Side-chain swaps in a minibinder against a Bdellovibrio L,D-transpeptidase family protein

A tryptophan, the only one in the target sequence, marks this binding site from a loop close to histidine and tyrosine side chains. The target is a murein L,D-transpeptidase catalytic domain family protein from Bdellovibrio, and the binder is a helical minibinder of 63 residues. All structures here are predictions, and every binding outcome is inferred from them rather than measured.

Target sequence: MKPLYGLAALAFIAQPVYAGSSFYTRKSKGVLLYDLYRKAGVPTPALQRTFEFLDLNSEKEFKVRADERLVTKEITNKNYAVIIDFTKPSSSRRLYLLNLNTGAVEKFYVAHGVNTGDDDAEKFSNIPDSRKSSLGLYLTGGSYVGKHGESLYLYGLEKSNDRAFERAIVMHGATYVSMDFLDKYGRMGRSWGCPAVSQQIIKKLIPLLKDGAVVYAYHKDLMPVAVTSPTVQNVGNNKGSTTDNSNNVMPEEIEP

Starting design: MNLTPEEIRRKSAEYRRVMGDDDDLLANLSDPEELRNFAEMMGVDADDPDALREAIAAVLASR

Structure prediction before any mutation:
């Protein structure tokens, strides 16, 4: 095929995502997972973004930012996904654990950054030391035990959150995410930007989510411009990088 | 703005109840996120190191 027809053929063949492989067609006991999740209260736009990302990227490797360099990753855990609905206050169970095989949904509390807001999550940032949560898609990494206890690495996949690894933004347990805290103070405690869950729940989430699962931090009114592929940064191959660190090109602060 | 000794004791007891039976206060508060939430529960300025030290000492003394 000539290059011109090859280009048109690629566009015509463009993403032969087979209908049987789409997350939109998965069923449990005759019911679409999509319908089960919506019925459970998962926000439709967040669910659609998550499914579209999974459908587009489940069969390929992509680059993600890890500190000063890009590393190659892939979605290797297609059994679970997480959606965090930051539209809701910290006093609401706004972390949705989605079982991608059965359609089951579990809901948990999750903290946001101290500079993101009090009960309501209103301000977001990708800037180091901002003490704000970020919005967008993440890929999970491995687990470790650090200063926060049991923790799960996160790689940000969008310009709004692609410094997550550099910022040490991880999913971790915290004593300030508990029913006792909520009952006493009317909200959860707050992190420096990490999605923190209860000490009990982090022990459940890590074995389910580690090593290449999708996590989506969503807000109905504040989402950045969606991207179809993970953000690629120009690092490692340039002496004295003349391009910015990507965090200076787009608004890294997101506020109402 | 200054807490009385009675208020410090009460807030220290509330902190211990929220944390459960974990007596390892200093290990928990070595995490900056935990320390900031402690400061908020004690009603002290999280960016004031002297106030933080005093609040921590009060909780330790209440054991």
């Amino acid at each position: 095929m000539k290059p011109l027809y090859g280009l048109a053929a690629l566009a015509f063949i463009a993403q032969p995502v087979y209908a049987g492989s789409s997350f939109y067609t998965r069923k449990s006991k005759g019911v679409l997972l999509y319908d089960l999740y919506r019925k459970a209260g998962v926000p439709t736009p967040a669910l659609q973004r998550t499914f579209e990302f999974l459908d587009l990227n489940s069969e390929k490797e992509f680059k993600v930012r890890a500190d000063e360099r890009l590393v190659t990753k892939e979605i290797t855990n297609k059994n679970y996904a997480v959606i965090i609905d930051f539209t809701k206050p910290s006093s609401s169970r706004r972390l949705y654990l989605l079982n991608l095989n059965t359609g089951a949904v579990e809901k948990f509390y999750v903290a946001h950054g101290v500079n993101t807001g009090d009960d309501d999550a209103e301000k977001f940032s990708n800037i180091p030391d901002s003490r704000k949560s970020s919005l967008g898609l993440y890929l999970t990494g491995g687990s470790y035990v650090g200063k926060h206890g049991e923790s799960l690495y996160l790689y940000g996949l969008e310009k709004s959150n692609d410094r997550a690894f550099e910022r040490a933004i991880v999913m971790h347990g915290a004593t300030y995410v508990s029913m006792d805290f909520l009952d006493k103070y009317g909200r959860m405690g707050r992190s420096w930007g990490c999605p923190a869950v209860s000490q009990q729940i982090i022990k459940k989430l890590i074995p389910l989510l580690k090593d290449g699962a999708v996590v989506y931090a969503y807000h109905k009114d504040l989402m950045p411009v969606a991207v179809t592929s993970p953000t690629v940064q120009n690092v490692g191959n340039n002496k004295g990088s003349t391009t910015d660190n990507s965090n200076n090109v787009m608004p890294e602060e997101i506020e109402p | 703005m200054n807490l009385t000794p009675e208020e410090i004791r009460r807030k220290s007891a509330e902190y211990r109840r929220v944390m459960g039976d974990d007596d390892d206060l200093l290990a928990n508060l070595s995490d900056p996120e935990e320390l900031r939430n402690f400061a908020e529960m004690m009603g002290v300025d999280a960016d004031d190191p002297d106030a933080l030290r005093e609040a921590i000492a009060a909780v330790l003394a209440s054991r």

The binder's third helix supplies most of the starting interface, running from the target's Trp192 past Tyr176 to Phe181 and Tyr185. Its first helix adds contacts with the target's Thr175, Phe181 and Lys184. Throughout, residues numbered above 100 are the target's and the rest are the binder's. Each variant is made from and compared with the reference, the best design so far, which at first is the starting design.

1. R36P is predicted to be harmful, so the starting design remains the reference. The binder's Arg36, in the third helix, rests against the target's Val114 and lies near the like-charged Arg131. Proline removes that repulsion, yet the variant cannot be placed on the target with confidence. A likely reason is that proline, lacking a backbone NH, distorts the helix that holds most of the interface.

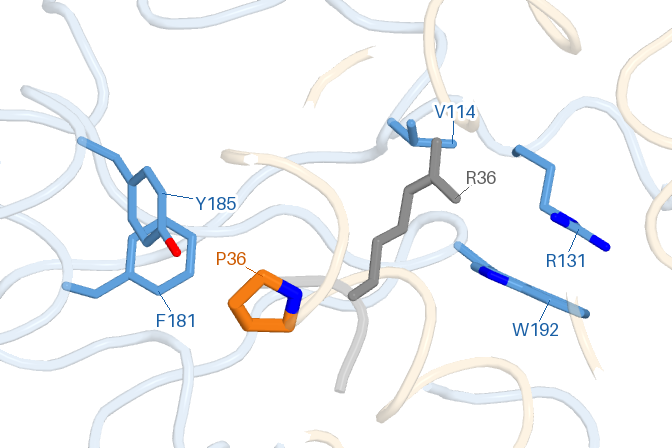
R36P near target Val114, Arg131 and Trp192, with the old side chain in gray, the new one in orange and target residues in blue. Dashes in these pictures mark polar contacts in a single prediction; only those that persist from model to model count as bonds in the text.

2. With E14D, predicted binding is stronger, and this variant becomes the reference. Glu14, in the binder's first helix, lies against the target's Lys184 and forms a salt bridge with it, and Asp14 does the same. The shorter acid may give up less freedom of movement on pairing, but the contacts themselves do not explain the gain.

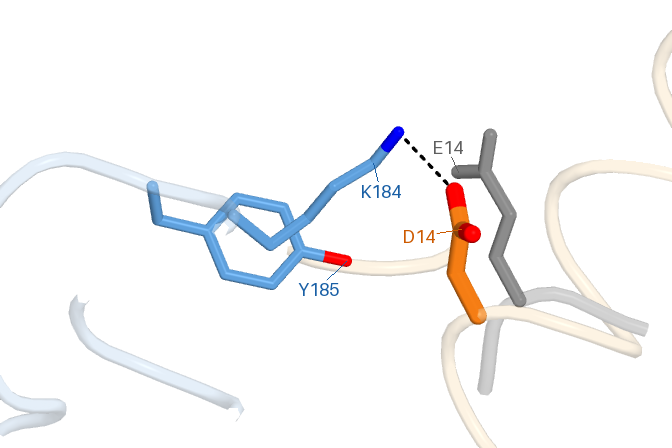
E14D beside target Lys184 and Tyr185.

3. E40S+M41R makes predicted binding far weaker and is not kept. In the reference's third helix, Glu40 forms salt bridges with the target's Arg187 and Arg190, while Met41 lies against Phe181 and Tyr185. The variant has no reliable bound model. Serine gives up the negative charge, and arginine brings a positive one to an aromatic patch beside basic residues, so either swap could be responsible.

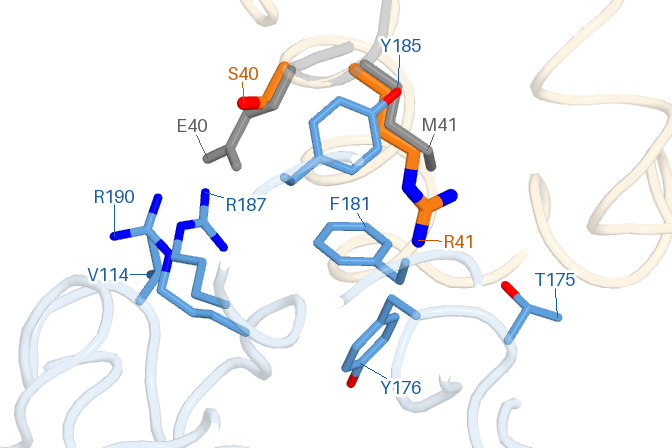
E40S+M41R laid onto the reference pose, with target Phe181, Tyr185, Arg187 and Arg190.

4. E33M+E40Y is predicted to be very harmful, and the reference stands. The binder's Glu33, early in the third helix, sits among the target's His148, Tyr176, Ser191 and Trp192, hydrogen bonding to His172, Tyr176 and the Trp192 backbone. Methionine is a poor substitute in such bonds, and tyrosine cannot replace the salt bridges of Glu40. No trustworthy pose emerges, and the cost cannot be divided between the swaps.

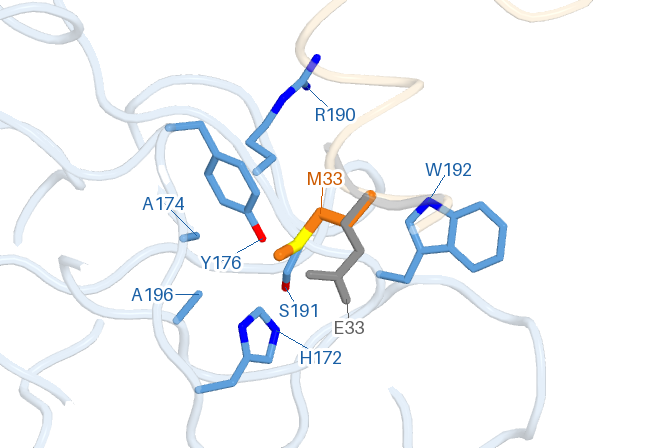
E33M, with the variant laid onto the reference pose, among target His172, Tyr176, Ser191 and Trp192.

5. For V18R+N37Y, predicted binding is much weaker, and both swaps are dropped. Val18, in the binder's first helix, touches the target's Asp180 and Phe181. Asn37, in the middle of the third, fits against the target's Tyr176 and Gly189 and hydrogen bonds to the Arg190 backbone. The variant's placement is uncertain. Tyrosine may be too large for the asparagine's space, and arginine may cover Phe181 less well than valine does.

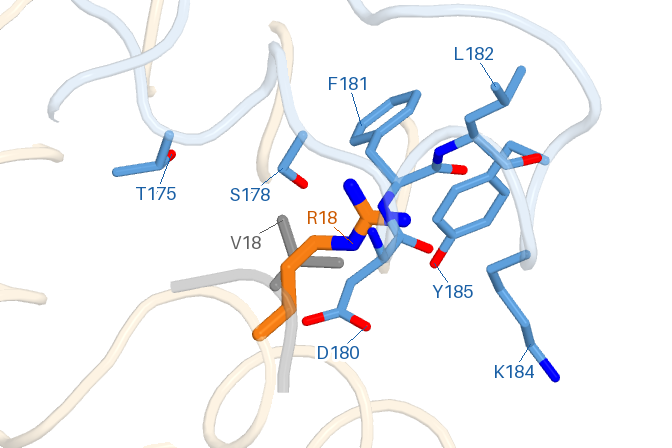
V18R, with the variant laid onto the reference pose, near target Asp180, Phe181 and Lys184.

6. V18I+N28R makes predicted binding far stronger, and both swaps enter the reference. Ile18 keeps the contacts with the target's Asp180 and Phe181 and also reaches Lys184. Its neighbour Met19 now meets the target's Tyr176 and Phe181, although the binder's Asp31 stops packing against His148. In the second helix, Arg28 only grazes the target's Thr175, as Asn28 did. The contacts suggest that fuller nonpolar packing around Phe181 is the cause, but neither swap is tested alone.

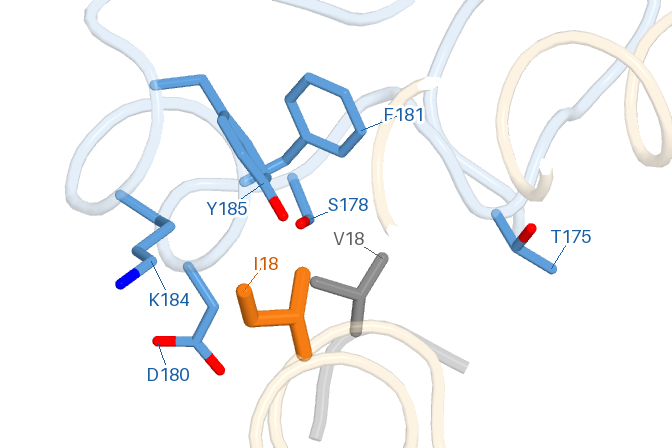
V18I beside target Asp180, Phe181 and Lys184.

7. E33H+R36F is predicted to be helpful, and the pair is carried forward. His33 keeps the glutamate's packing partners and its hydrogen bonds to the target's His172 and Trp192 backbone. It loses the bond to Tyr176 but gains contact with Cys194. Phe36 still rests on the target's Val114, without placing a positive charge near Arg131, and the binder's loop residue Asp31 settles against Lys147 and His148. A polar ring filling the pocket and relief of charge repulsion are both plausible contributions, which this variant cannot separate.

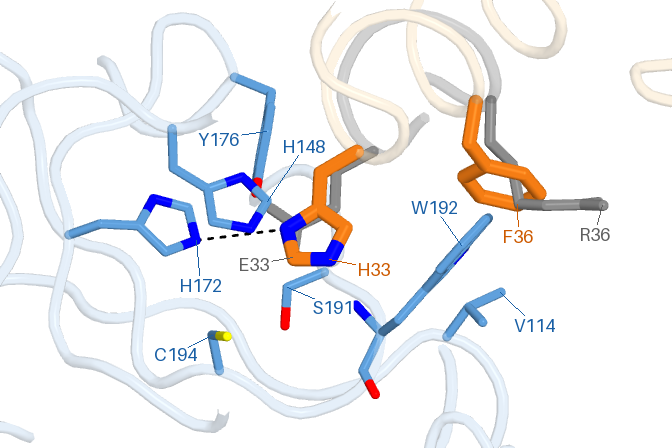
E33H+R36F with target Val114, His148, His172, Trp192 and Cys194.

8. With P32M+N37H, predicted binding is far weaker, so the reference is unchanged. Pro32, at the start of the binder's third helix, touches the target's Lys147 and Trp192, whereas Met32 keeps only Trp192. His37 retains the Tyr176 contact and the bond to the Arg190 backbone, and adds packing against Phe181, Gly189 and Arg190. However, the binder's His33 loses its bond to His172 and its contact with Tyr176, and Asp31 no longer packs against His148. Extra bulk at 37 or the loss of the rigid proline may shift the helix away from its best seating.

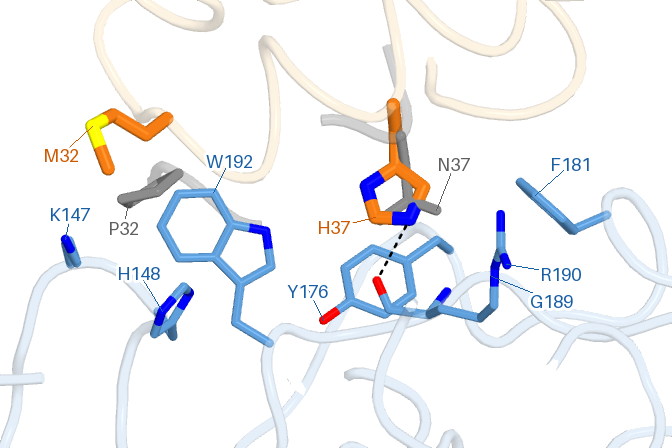
P32M+N37H with target Lys147, Tyr176, Phe181, Arg190 and Trp192.

9. N37M is predicted to be very harmful and is set aside. Met37 lies against the target's Tyr176 and Phe181 but cannot make the hydrogen bond to the Arg190 backbone. The binder's Asp31 and His33 also lose their hold on the target's His148. New salt bridges, from binder Arg17 to target Asp180 and from Asp31 to Lys147, do not compensate. This single swap shows that Asn37 matters to the prediction, probably because its small amide ties the helix to the target's loop without crowding it.

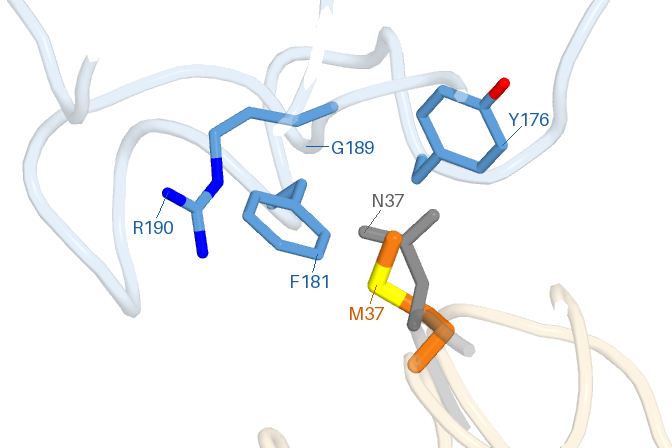
N37M among target Tyr176, Phe181, Gly189 and Arg190.

10. D14E+E40K gives much weaker predicted binding, and neither swap is retained. No dependable pose is found. D14E restores a glutamate that paired with the target's Lys184 in the starting design, though it was less favorable than aspartate. E40K puts a positive charge where Glu40 paired with the target's Arg187 and Arg190. That reversal is probably the larger cost, although it is not isolated.

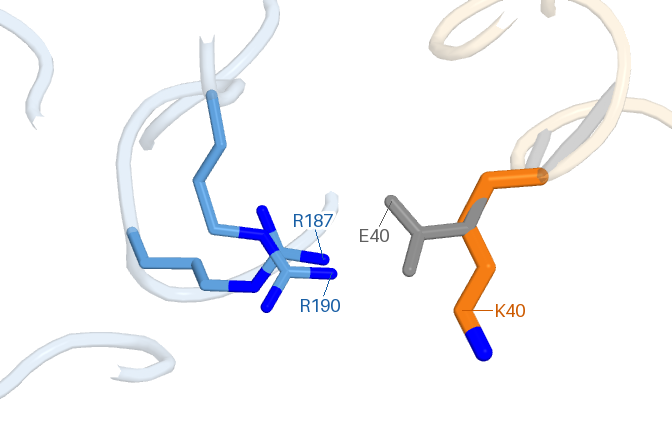
E40K, with the variant laid onto the reference pose, beside target Arg187 and Arg190.

11. For H33L+M41W, predicted binding is far weaker, and the reference holds. Leucine cannot reproduce the hydrogen bonds from His33 to the target's His172 and Trp192 backbone. Tryptophan is bulkier and more rigid than Met41 and may not fit against the target's Phe181 and Tyr185. Without a credible model of the complex, both explanations remain tentative.

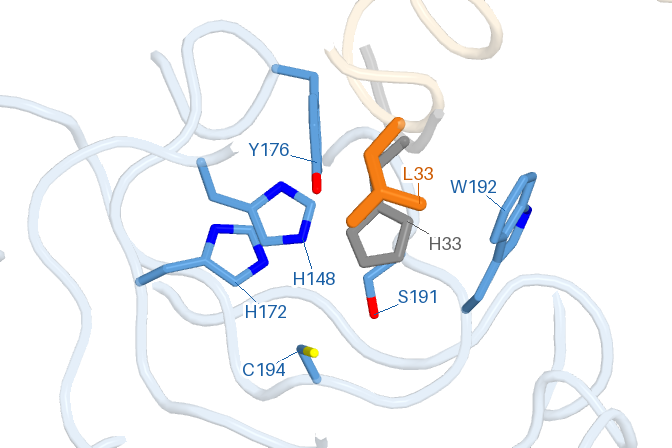
H33L among target His148, His172, Tyr176, Trp192 and Cys194.

12. H33Q+F36I is predicted to be highly harmful and goes no further. Glutamine can form hydrogen bonds but lacks the flat ring that His33 sets among the target's His148, Tyr176 and Trp192. Isoleucine is nonpolar, but it branches close to the backbone and may reach the target's Val114 less well than Phe36. The bound position is unresolved, so neither idea can be checked against new contacts.

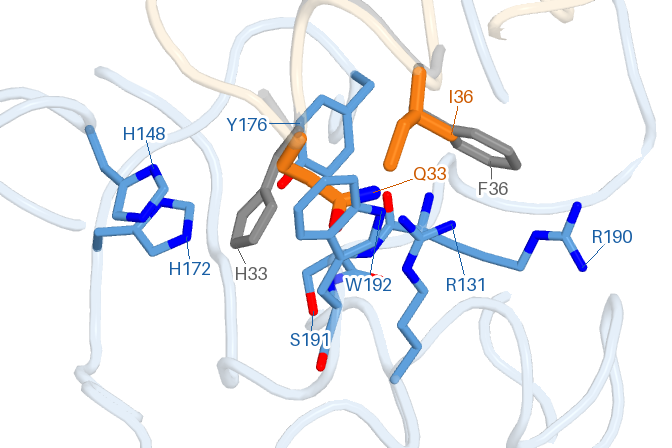
H33Q+F36I laid onto the reference pose, with target Arg131, His148, His172, Tyr176 and Trp192.

13. With N37L+E40W, predicted binding is much weaker, and the reference stays. Leucine is close to Asn37 in size but has no amide to offer the target's Arg190 backbone. Tryptophan removes the charge that Glu40 presents to Arg187 and Arg190. Together they strip the binder's polar links to this target loop, which may be why no convincing pose appears.

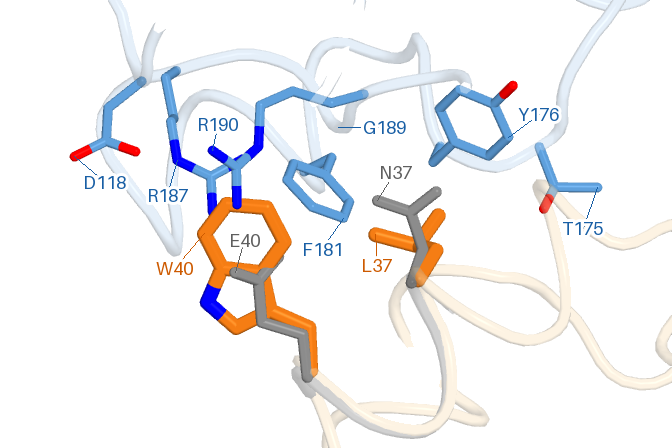
N37L+E40W laid onto the reference pose, with target Tyr176, Arg187, Gly189 and Arg190.

14. R28T+F36Q makes predicted binding far weaker and is not adopted. In the reference, Arg28 just brushes the target's Thr175 and Phe36 covers Val114. Neither Thr28 nor Gln36 keeps a consistent contact with the target. Losing the nonpolar contact at 36 is the more obvious explanation, but Arg28 arrived as part of a large gain, and a role for it cannot be excluded.

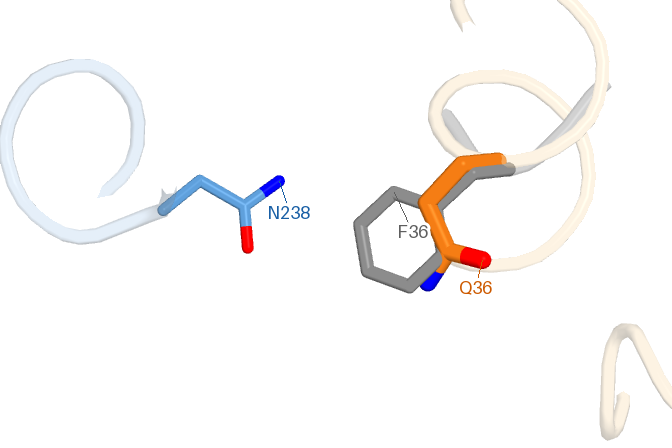
F36Q, with the reference binder laid onto the variant's pose, and target Asn238.

15. H33F+N37I is predicted to be very harmful, leaving the reference as it is. Phenylalanine keeps a ring at 33 but lacks the nitrogens that bond to the target's His172 and Trp192 backbone. Isoleucine likewise cannot bond to the Arg190 backbone as Asn37 does. The variant has no well-defined pose, which is consistent with a need for polar groups at one or both positions.

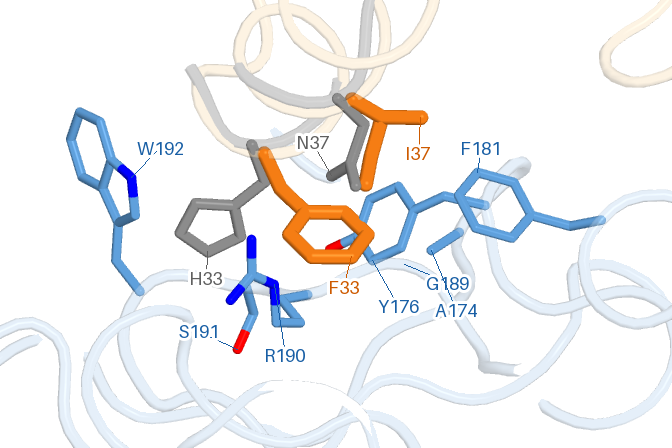
H33F+N37I laid onto the reference pose, with target Tyr176, Arg190, Ser191 and Trp192.

16. F36L is predicted to be harmless, with binding about the same, and the reference keeps Phe36. Leu36 rests on the target's Val114 just as phenylalanine does. The binder's His33 gains packing against His172, and Asn37 against Gly189, with no clear benefit. Position 36 therefore seems to need no aromatic ring, since a leucine's nonpolar surface serves as well.

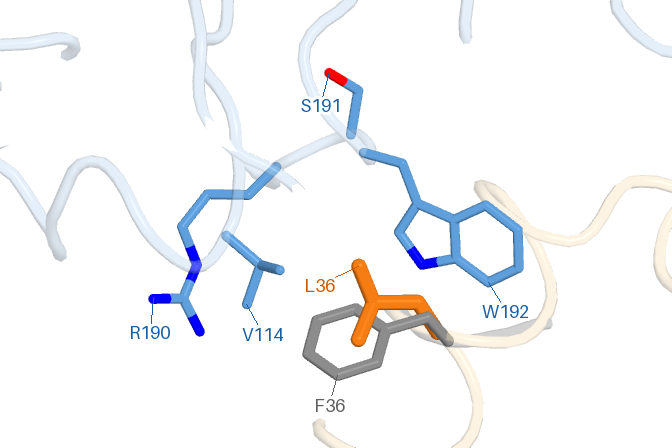
F36L with target Val114, Arg190, Ser191 and Trp192.

The best design overall is variant 7, which carries E14D+V18I+N28R+E33H+R36F relative to the start. Its predicted binding is far stronger than the starting design's, and its interface is modelled with confidence.

Final design: MNLTPEEIRRKSADYRRIMGDDDDLLARLSDPHELFNFAEMMGVDADDPDALREAIAAVLASR

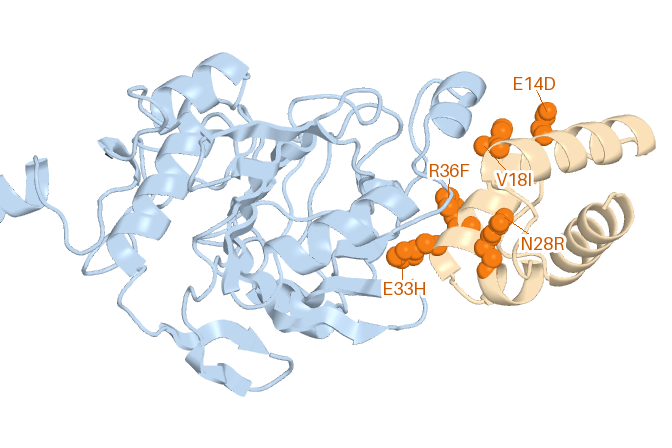
The whole final complex, with the target in pale blue, the binder in pale orange and the side chains that differ from the start as orange spheres.

The predictions favor a binder whose third helix places specific polar groups against the target's loops. At position 33 they favor histidine, which fits between the target's His148, Tyr176, Trp192 and Cys194 while bonding to His172 and the Trp192 backbone. At 37 they favor asparagine, bonded to the Arg190 backbone, and at 40 a glutamate facing Arg187 and Arg190. The evidence for Asn37 is the most direct, because positions 33 and 40 change only in paired swaps.

Around that core, the predictions favor nonpolar side chains on the binder: phenylalanine or leucine at 36 for the target's Val114, Ile18 and Met19 for Phe181, and Met41 for Phe181 and Tyr185. Aspartate is preferred to glutamate at 14, opposite the target's Lys184. Pro32 and Arg28 are reasonable to keep, though their separate contributions are unknown.

The predictions argue against proline in the middle of the third helix and against bulkier or nonpolar residues at 37. With the caution due to paired swaps, they also argue against nonpolar residues or glutamine at 33, glutamine at 36, loss or reversal of the charge at 40, and arginine or tryptophan at 41. In these models, added contacts do not make up for losing the hydrogen bonds that seat the third helix.